The surface this nanobody covers on the ribosomal processing cysteine protease Prp from Proteinivoraceae runs along a helical stretch, across the neighbouring strands and into the adjoining loops. It is acidic at one end and largely hydrophobic at the other. All structures here, and every effect on binding, are a prediction model's calls rather than measurements.

The target sequence: MVKVSFKKEKENYVGYEIVGHSGYSQHGEDIVCAAISALAQTTLLGIKKLVTEDLTYDVRSGYLKVTYPKKLTEKQRADVNLLTEAMFLGLREIEKQYEKYLKVSIVSI

The starting nanobody: EVQLVESGGGLVQPGGSLRLSCVGSGRFPSALFLGWYRQAPGQEPEFLARINFVGDTTYADSVKGRFTISRDLAKSTVYLQMDYLKPEDTAVYYCNAEFLDGSREAWGQGTQVTVSS

Modelled complex:
């Protein structure tokens, strides 16, 4: 099961974290993992290239953590929220069909 | 599933250069890391270089400054440019891919590099 958690402070996303964990290697699991990976990678790359290079990330085997800067302009904050919300919505649709493979949560801080 | 195929190995003189290629199929574009390792007979596998999906690279000290990892995502290919080759670089070279599912990784079958006069 892959676990994706989004961190929010009030209405603003501050980052996301993904922990990959396979207890069972199944045919459908590879496709779902690829879809999750594509959404997560696209969001990081999109924010980094289009909004701000001042984000931090930790990429390791089976693990991805992205943390957004505390200091953002109003436009940058809106853009980060939009891109992150798009990722969240896409993952929620995948979760609906693949609950055994993906868990999506929001953690308020 | 991922299939990885290395190519570009061969015989080269000391001080020469080779460019290795690794072509991937299947879920290859979803890899978090792409990398190169080598193994000489009777030796443990040695890490050489890796590149993550953001483009960050890491090199082993033994090859830093001589080897360059790169990728062409449109061709599903990762490369290892090897310059100033030495006889101690003689080995079978393997490419590797690691994914978000940390219990699974993919390896190629290897390509031989021989550095000899």
């Amino acid at each position: 099961m892959v676990k994706v958690s989004f961190k929010k402070e009030k209405e603003n996303y501050v980052g996301y974290e993904i922990v990959g964990h396979s207890g069972y290697s199944q045919h459908g699991e590879d496709i779902v993992c690829a879809a999750i990976s594509a959404l997560a990678q696209t969001t990081l790359l999109g924010i980094k290239k289009l909004v701000t290079e001042d984000l931090t990330y930790d990429v390791r085997s089976g693990y991805l953590k992205v943390t957004y800067p505390k200091k953002l302009t109003e436009k940058q904050r809106a853009d980060v929220n939009l891109l992150t919300e798009a990722m969240f919505l896409g993952l929620r649709e995948i979760e609906k069909q693949y609950e055994k493979y993906l868990k999506v949560s929001i953690v308020s801080i | 599933e991922v299939q990885l195929v290395e190519s570009g190995g061969g015989l080269v003189q000391p001080g020469g250069s080779l460019r290795l290629s690794c072509v991937g199929s299947g879920r290859f574009p979803s890899a978090l890391f792409l990398g190169w390792y080598r193994q000489a007979p009777g030796q443990e596998p040695e890490f050489l270089a890796r590149i993550n999906f953001v483009g960050d690279t890491t090199y082993a000290d033994s090859v830093k400054g001589r080897f360059t990892i790169s990728r062409d995502l449109a061709k599903s290919t990762v490369y290892l440019q090897m310059d100033y080759l030495k006889p101690e670089d003689t080995a079978v070279y393997y490419c590797n891919a690691e994914f978000l599912d940390g219990s699974r990784e993919a390896w190629g079958q290897g390509t031989q590099v021989t550095v000899s006069s």

Numbering is sequential along each chain, with no antibody scheme applied. At the start, the binder's CDR1 reaches from target D30 to V59 and R60, CDR2 sits around target L45 and Y57, and CDR3 lies by target I18, S25, D30 and G62.

The first mutant is F53Y, and its predicted affinity falls sharply. In the starting design, F53 of CDR2 nestles against target Q41, L45, V59 and L64, whereas the tyrosine version cannot be placed reliably. The only addition is a hydroxyl, so a plausible reason is the cost of moving a polar group out of water into a mostly greasy patch. The starting design remains the incumbent, the best so far and the base for the next mutant.

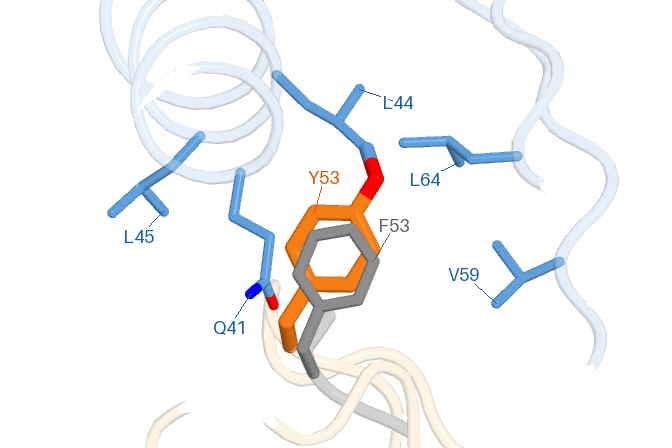
F53Y beside target Q41, L45, V59 and L64, with the old side chain gray, the new one orange and target residues blue. In every panel, a dashed line is a polar contact in that particular model; the discussion ignores those that don't recur across predictions.

In simulations of the complex, F53S with L100I binds far less favorably than the incumbent. Serine removes the ring from the target's L45 patch, while isoleucine reshapes the CDR3 side chain that touches target I18. No dependable binding mode emerges, and the two effects cannot be separated.

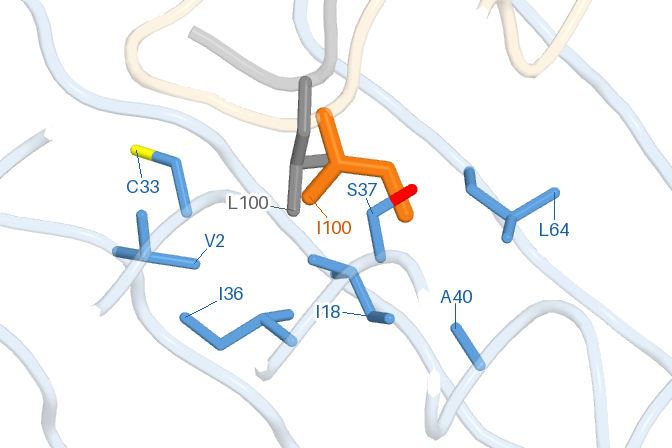
L100I among target I18, C33, I36, S37 and L64.

Per the model, R27H probably enhances recognition of the target. The CDR1 arginine forms a salt bridge with target D30. Histidine gives that up and rests against target A34, while binder A31 gains a backbone hydrogen bond to target Q41. The shorter side chain may let CDR1 settle better along the helix, enough to outweigh an ion pair. This mutant becomes the incumbent.

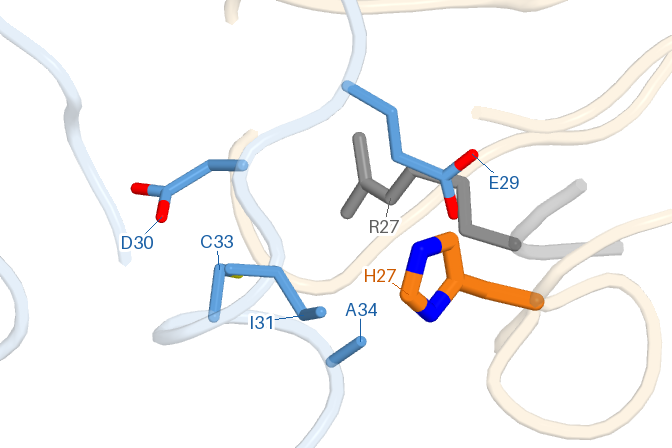
R27H near target E29, D30, C33 and A34.

Predicted affinity for H27R with R104D drops steeply. In the incumbent, binder H27 touches target A34 and R104 of CDR3 hydrogen bonds to the backbone of target S25; the mutant has no trustworthy placement. Because it amounts to the starting design plus R104D, suspicion falls on the aspartate, which may be repelled by target E29 and D30.

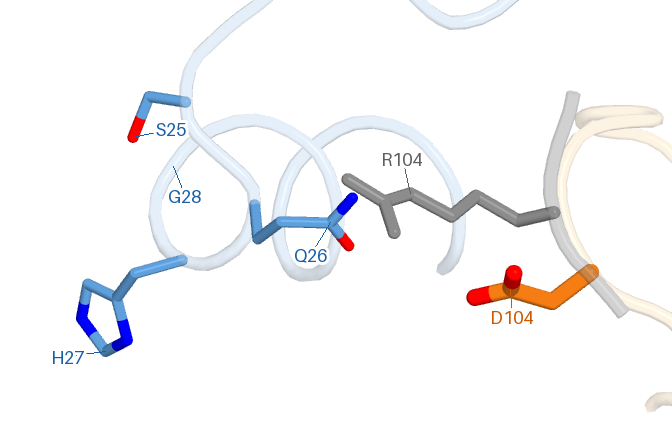
R104D beside target S25, Q26 and G28.

The modelled complex of F53Y with R104Q is less favorable than the incumbent's. Binder Y53 keeps target Q41 and L45 and finds a hydrogen bond to T42, but loses L44, V59 and L64. Binder Q104 hydrogen bonds to target S25 and touches D30. Elsewhere, binder L32 and V54 gain packing, and L100 loses target I36. The tyrosine appears to satisfy its hydroxyl at the expense of burying its ring, although the glutamine may also affect the result.

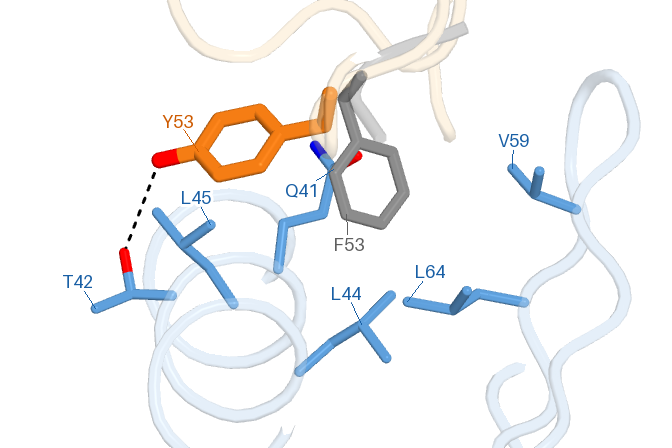
F53Y with target Q41, T42, L44, L45, V59 and L64.

According to the model, F33L with F53N probably impairs recognition severely. The incumbent's F33, in CDR1, lies against target V59 and R60, next to the patch under binder F53. With both rings replaced, the nanobody finds no convincing position. A small polar asparagine seems a poor match for the target's leucines, but this pair does not isolate it.

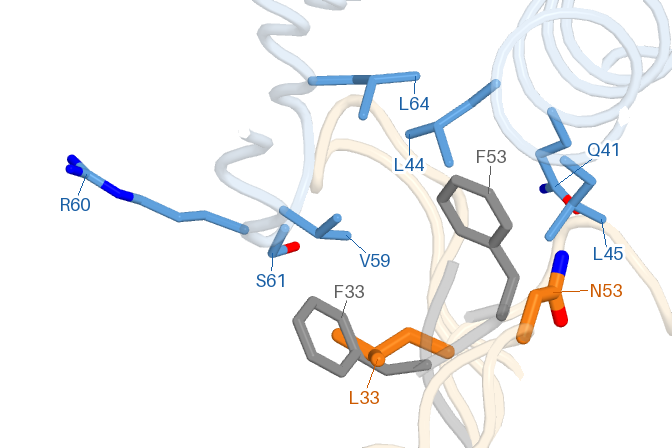
F53N and F33L, laid onto the earlier design's pose, by target L44, L45, V59, R60 and L64.

Predicted affinity for L100I with G102A goes up. Binder L100 contacts target I18, C33, I36 and S37, while I100 contacts I18 and Y63. Binder G102 only grazes target S61 and G62, whereas A102 makes a backbone-to-backbone hydrogen bond with target G20. Binder D101 also gains a hydrogen bond to target Y101, and binder H27 and L32 pick up target D30 and V59, respectively. Both new residues restrict the backbone more than the old ones, so they may steady CDR3 in a suitable shape. They pass together into the new incumbent.

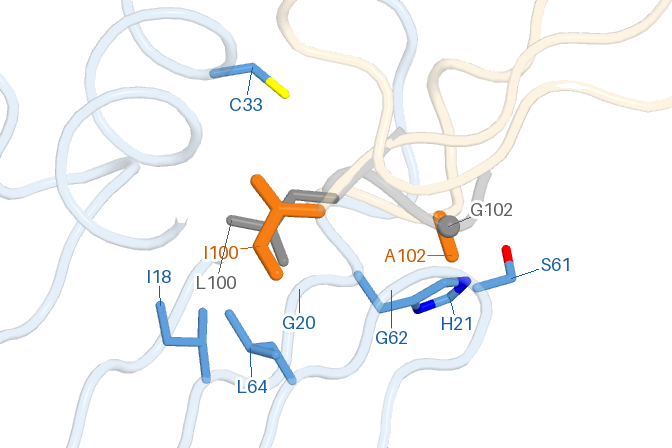
L100I and G102A with target I18, G20, C33, S61 and G62.

In simulations, S30D with F53Y binds much less favorably than the incumbent. Binder S30 sits against target A34, with backbone hydrogen bonds to target S37 and Q41. A carboxylate could be hard to accommodate so close to the helix, adding to the cost of the tyrosine, but the mutant's geometry is too uncertain to check this.

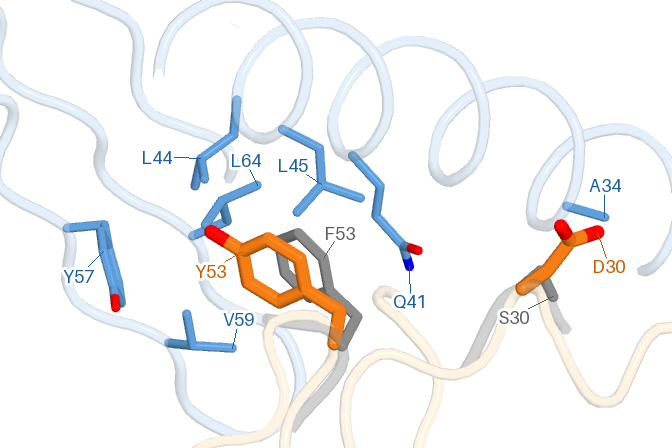
F53Y and S30D, overlaid on the earlier design's pose, near target A34, Q41, L45 and V59.

The model suggests that F53N with S103L badly impairs recognition. The incumbent has F53 on the hydrophobic patch and S103, in CDR3, hydrogen bonded to the backbone of target G23. The mutant puts a polar group at the greasy site and a greasy one at the polar site. Either mismatch might explain why it has no reliable docking arrangement.

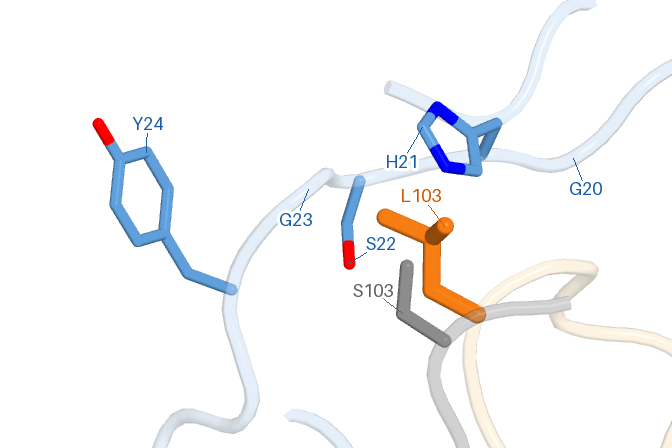
S103L, laid onto the earlier design's pose, along target G20 to Y24.

Computed affinity for D101R with R104D falls a long way. In the incumbent, D101 touches target V2 and hydrogen bonds to target S22 and Y101, while R104 now forms salt bridges with target E29 and D30. After the swap, binder R101 leaves those partners for target S25, C33 and a salt bridge with D30. Binder D104 sits near that same negative charge, and S103 loses its bond to target G23. Net charge is unchanged, so the placement of each charge seems to be what matters.

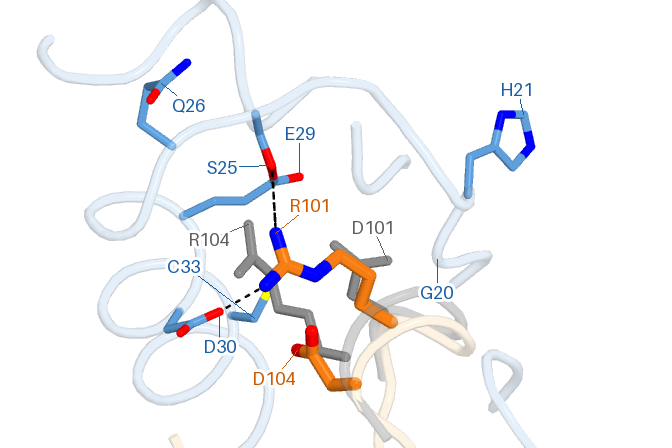
D101R and R104D near target S25, Q26, E29, D30 and C33.

In the simulated complex, D101K with S103G binds far less favorably than the incumbent. Binder K101 abandons the aspartate's hydrogen bonds and pairs with target E29, while binder R104 loses its own salt bridge to that residue. The new glycine makes no lasting contact. The lysine appears to take a partner from the arginine, so its ion pair may add little.

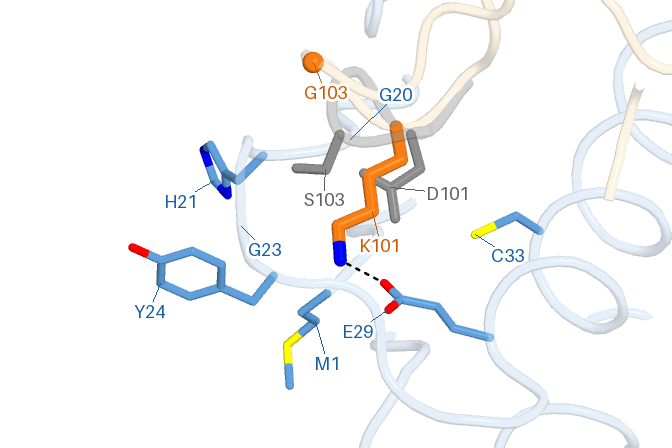
D101K and S103G by target G23, Y24, E29 and C33.

Per the model, D101V with S103I probably weakens recognition greatly. Both mutations replace side chains able to hydrogen bond with the target's S22 and G23 loop by branched hydrocarbons. That could leave polar groups unsatisfied, though there is no credible structure of the complex to confirm it.

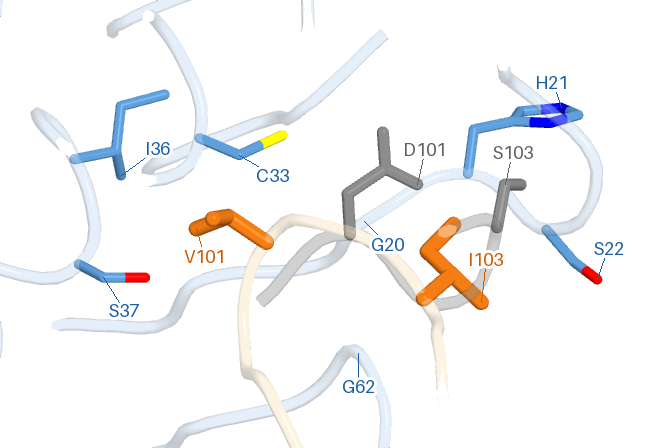
D101V and S103I with target G20, H21, S22, C33 and I36.

Predicted affinity for I100Y with S103V is much lower. The incumbent's I100 fits against target I18 and Y63, and its S103 bonds to the backbone of target G23. Tyrosine may be too bulky for the first site, and valine has no hydroxyl for the second. The mutant does not settle into a clear position, so the cause stays open.

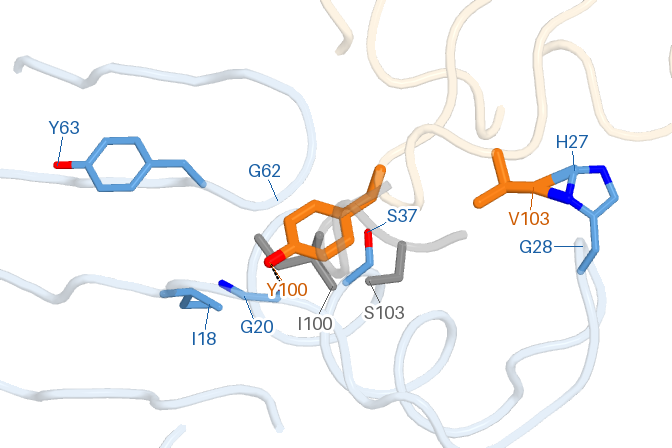
I100Y and S103V near target I18, G20, S37 and Y63.

In simulations, F33L with E98Q binds far more favorably than the incumbent. Binder L33 keeps the phenylalanine's partners, target V59 and R60. In CDR3, Q98 rests against target S61, where the glutamate makes a hydrogen bond. Binder N52 gains contact with target V59, and binder I100 with target S37. Less bulk and the removal of a charge may allow closer seating, but these modest contact changes do not fully explain so large a gain. Neither mutation can be credited alone, and both join the incumbent.

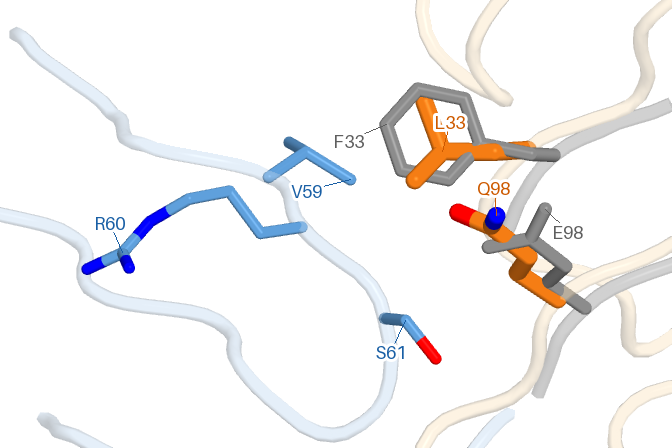
F33L and E98Q beside target V59, R60 and S61.

By the model's estimate, I100H with D101L probably does heavy damage to recognition. Binder position 100 shifts from target I18 and S37 to Y63 and L64. Binder L101 takes up target I18, C33 and I36 in place of the aspartate's hydrogen bonds. In CDR1, H27 and S30 lose target A34, and S30 also loses its bond to target S37. The rearrangement in CDR3 seems to loosen CDR1's hold on the helix.

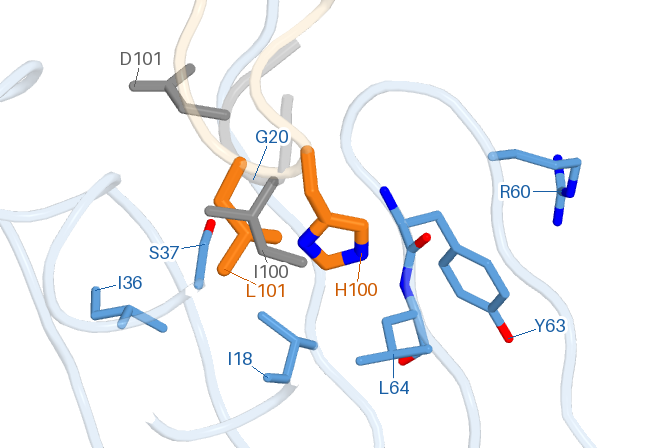
D101L and I100H among target I18, I36, S37, Y63 and L64.

Predicted affinity for D101R alone goes down. The arginine forms a salt bridge with target E29 and a hydrogen bond to the backbone of target G23, but gives up target V2, S22 and Y101. Binder A102 also loses its backbone bond to target G20. With the position now isolated, the aspartate's hydrogen bond network looks more valuable than extra attraction to the acidic patch.

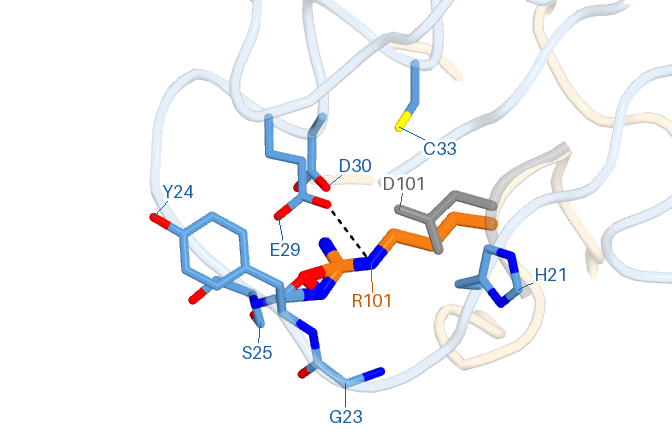
D101R near target G23, S25, E29 and C33.

In the modelled complex, S103G binds about as favorably as the incumbent. Binder S103 hydrogen bonds to the backbone of target S22 and G23, and glycine holds no persistent contact, so those bonds appear to contribute little overall. That points to the lysine as the likelier problem in the earlier D101K and S103G pair. The incumbent keeps its serine.

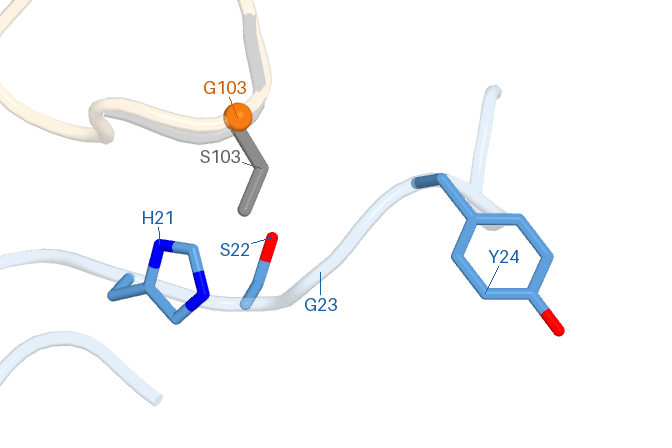
S103G alongside target H21, S22, G23 and Y24.

Per the model, F53Y with F99Q probably impairs recognition by a wide margin. The incumbent's F53 covers the hydrophobic patch, and its F99 pairs backbone to backbone with target G62. Glutamine could in principle keep that bond, but the mutant cannot be positioned with any certainty. Since F53Y is unfavorable by itself in the starting design, this says little about position 99.

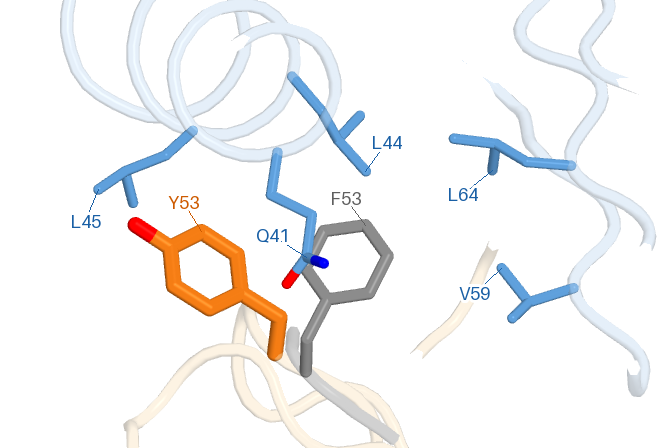
F53Y amid target Q41, L44, L45, V59 and L64.

Predicted affinity for L33F with V54P drops sharply. The restored F33 still touches target V59 and R60. Binder V54 lies against target L44, L45, K48 and Y57, whereas proline only brushes L44 and Y57. Next door, binder F53 loses target L44 and V59, and binder N52 trades target V59 for a hydrogen bond to Y57. Proline may distort CDR2, though undoing F33L could also contribute.

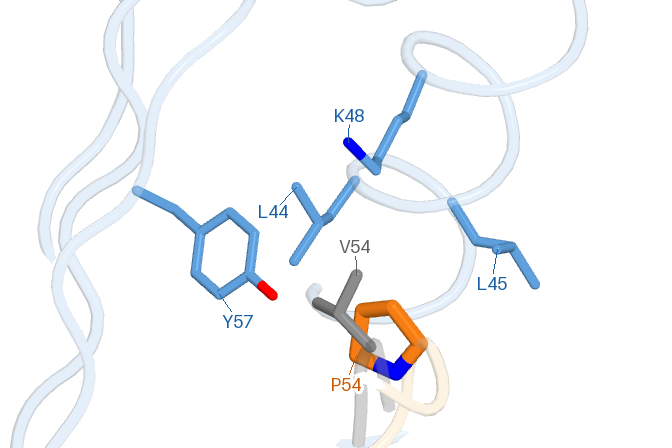
V54P beside target L44, L45, K48 and Y57.

The best design overall carries R27H, F33L, E98Q, L100I and G102A. It is predicted to bind far better than the start, and its interface is modelled with confidence.

Its sequence: EVQLVESGGGLVQPGGSLRLSCVGSGHFPSALLLGWYRQAPGQEPEFLARINFVGDTTYADSVKGRFTISRDLAKSTVYLQMDYLKPEDTAVYYCNAQFIDASREAWGQGTQVTVSS

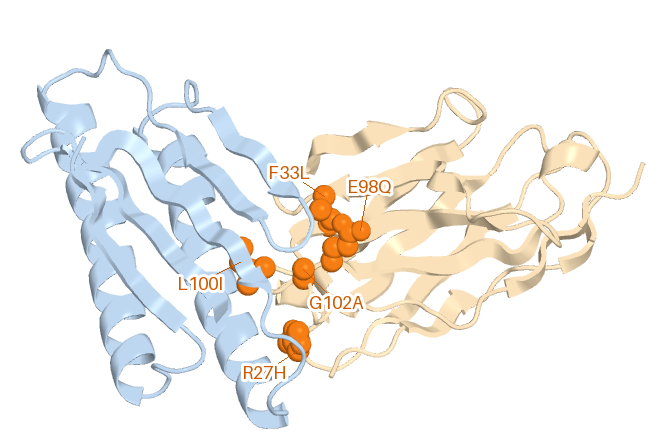
The whole final complex, with the target pale blue, the binder pale orange and side chains that differ from the start as orange spheres.

Against this target, the predictions favor a hydrophobic CDR2, with phenylalanine at binder position 53 on target Q41, L44, L45, V59 and L64, and valine beside it at 54. In CDR1 they favor histidine over arginine at 27, in a loop where small S30 and A31 make backbone hydrogen bonds with the target helix. Near target V59 to S61, they prefer binder leucine at 33 and neutral glutamine at 98, taken as a pair.

In CDR3 they favor isoleucine at 100 with alanine at 102, again as a pair, giving contact with target I18 and a backbone bond to target G20. Binder position 101 does best as aspartate, bonded to target S22 and Y101, and 104 as arginine, facing target E29 and D30. Binder position 103 accepts serine or glycine.

The clearest things the predictions disfavor are an added hydroxyl at binder position 53 and a positive charge at 101. Small polar residues at 53, proline at 54, aspartate at 30 or 104, rings at 100 and hydrophobic side chains at 101 or 103 also look worth avoiding, though that evidence comes from paired mutations.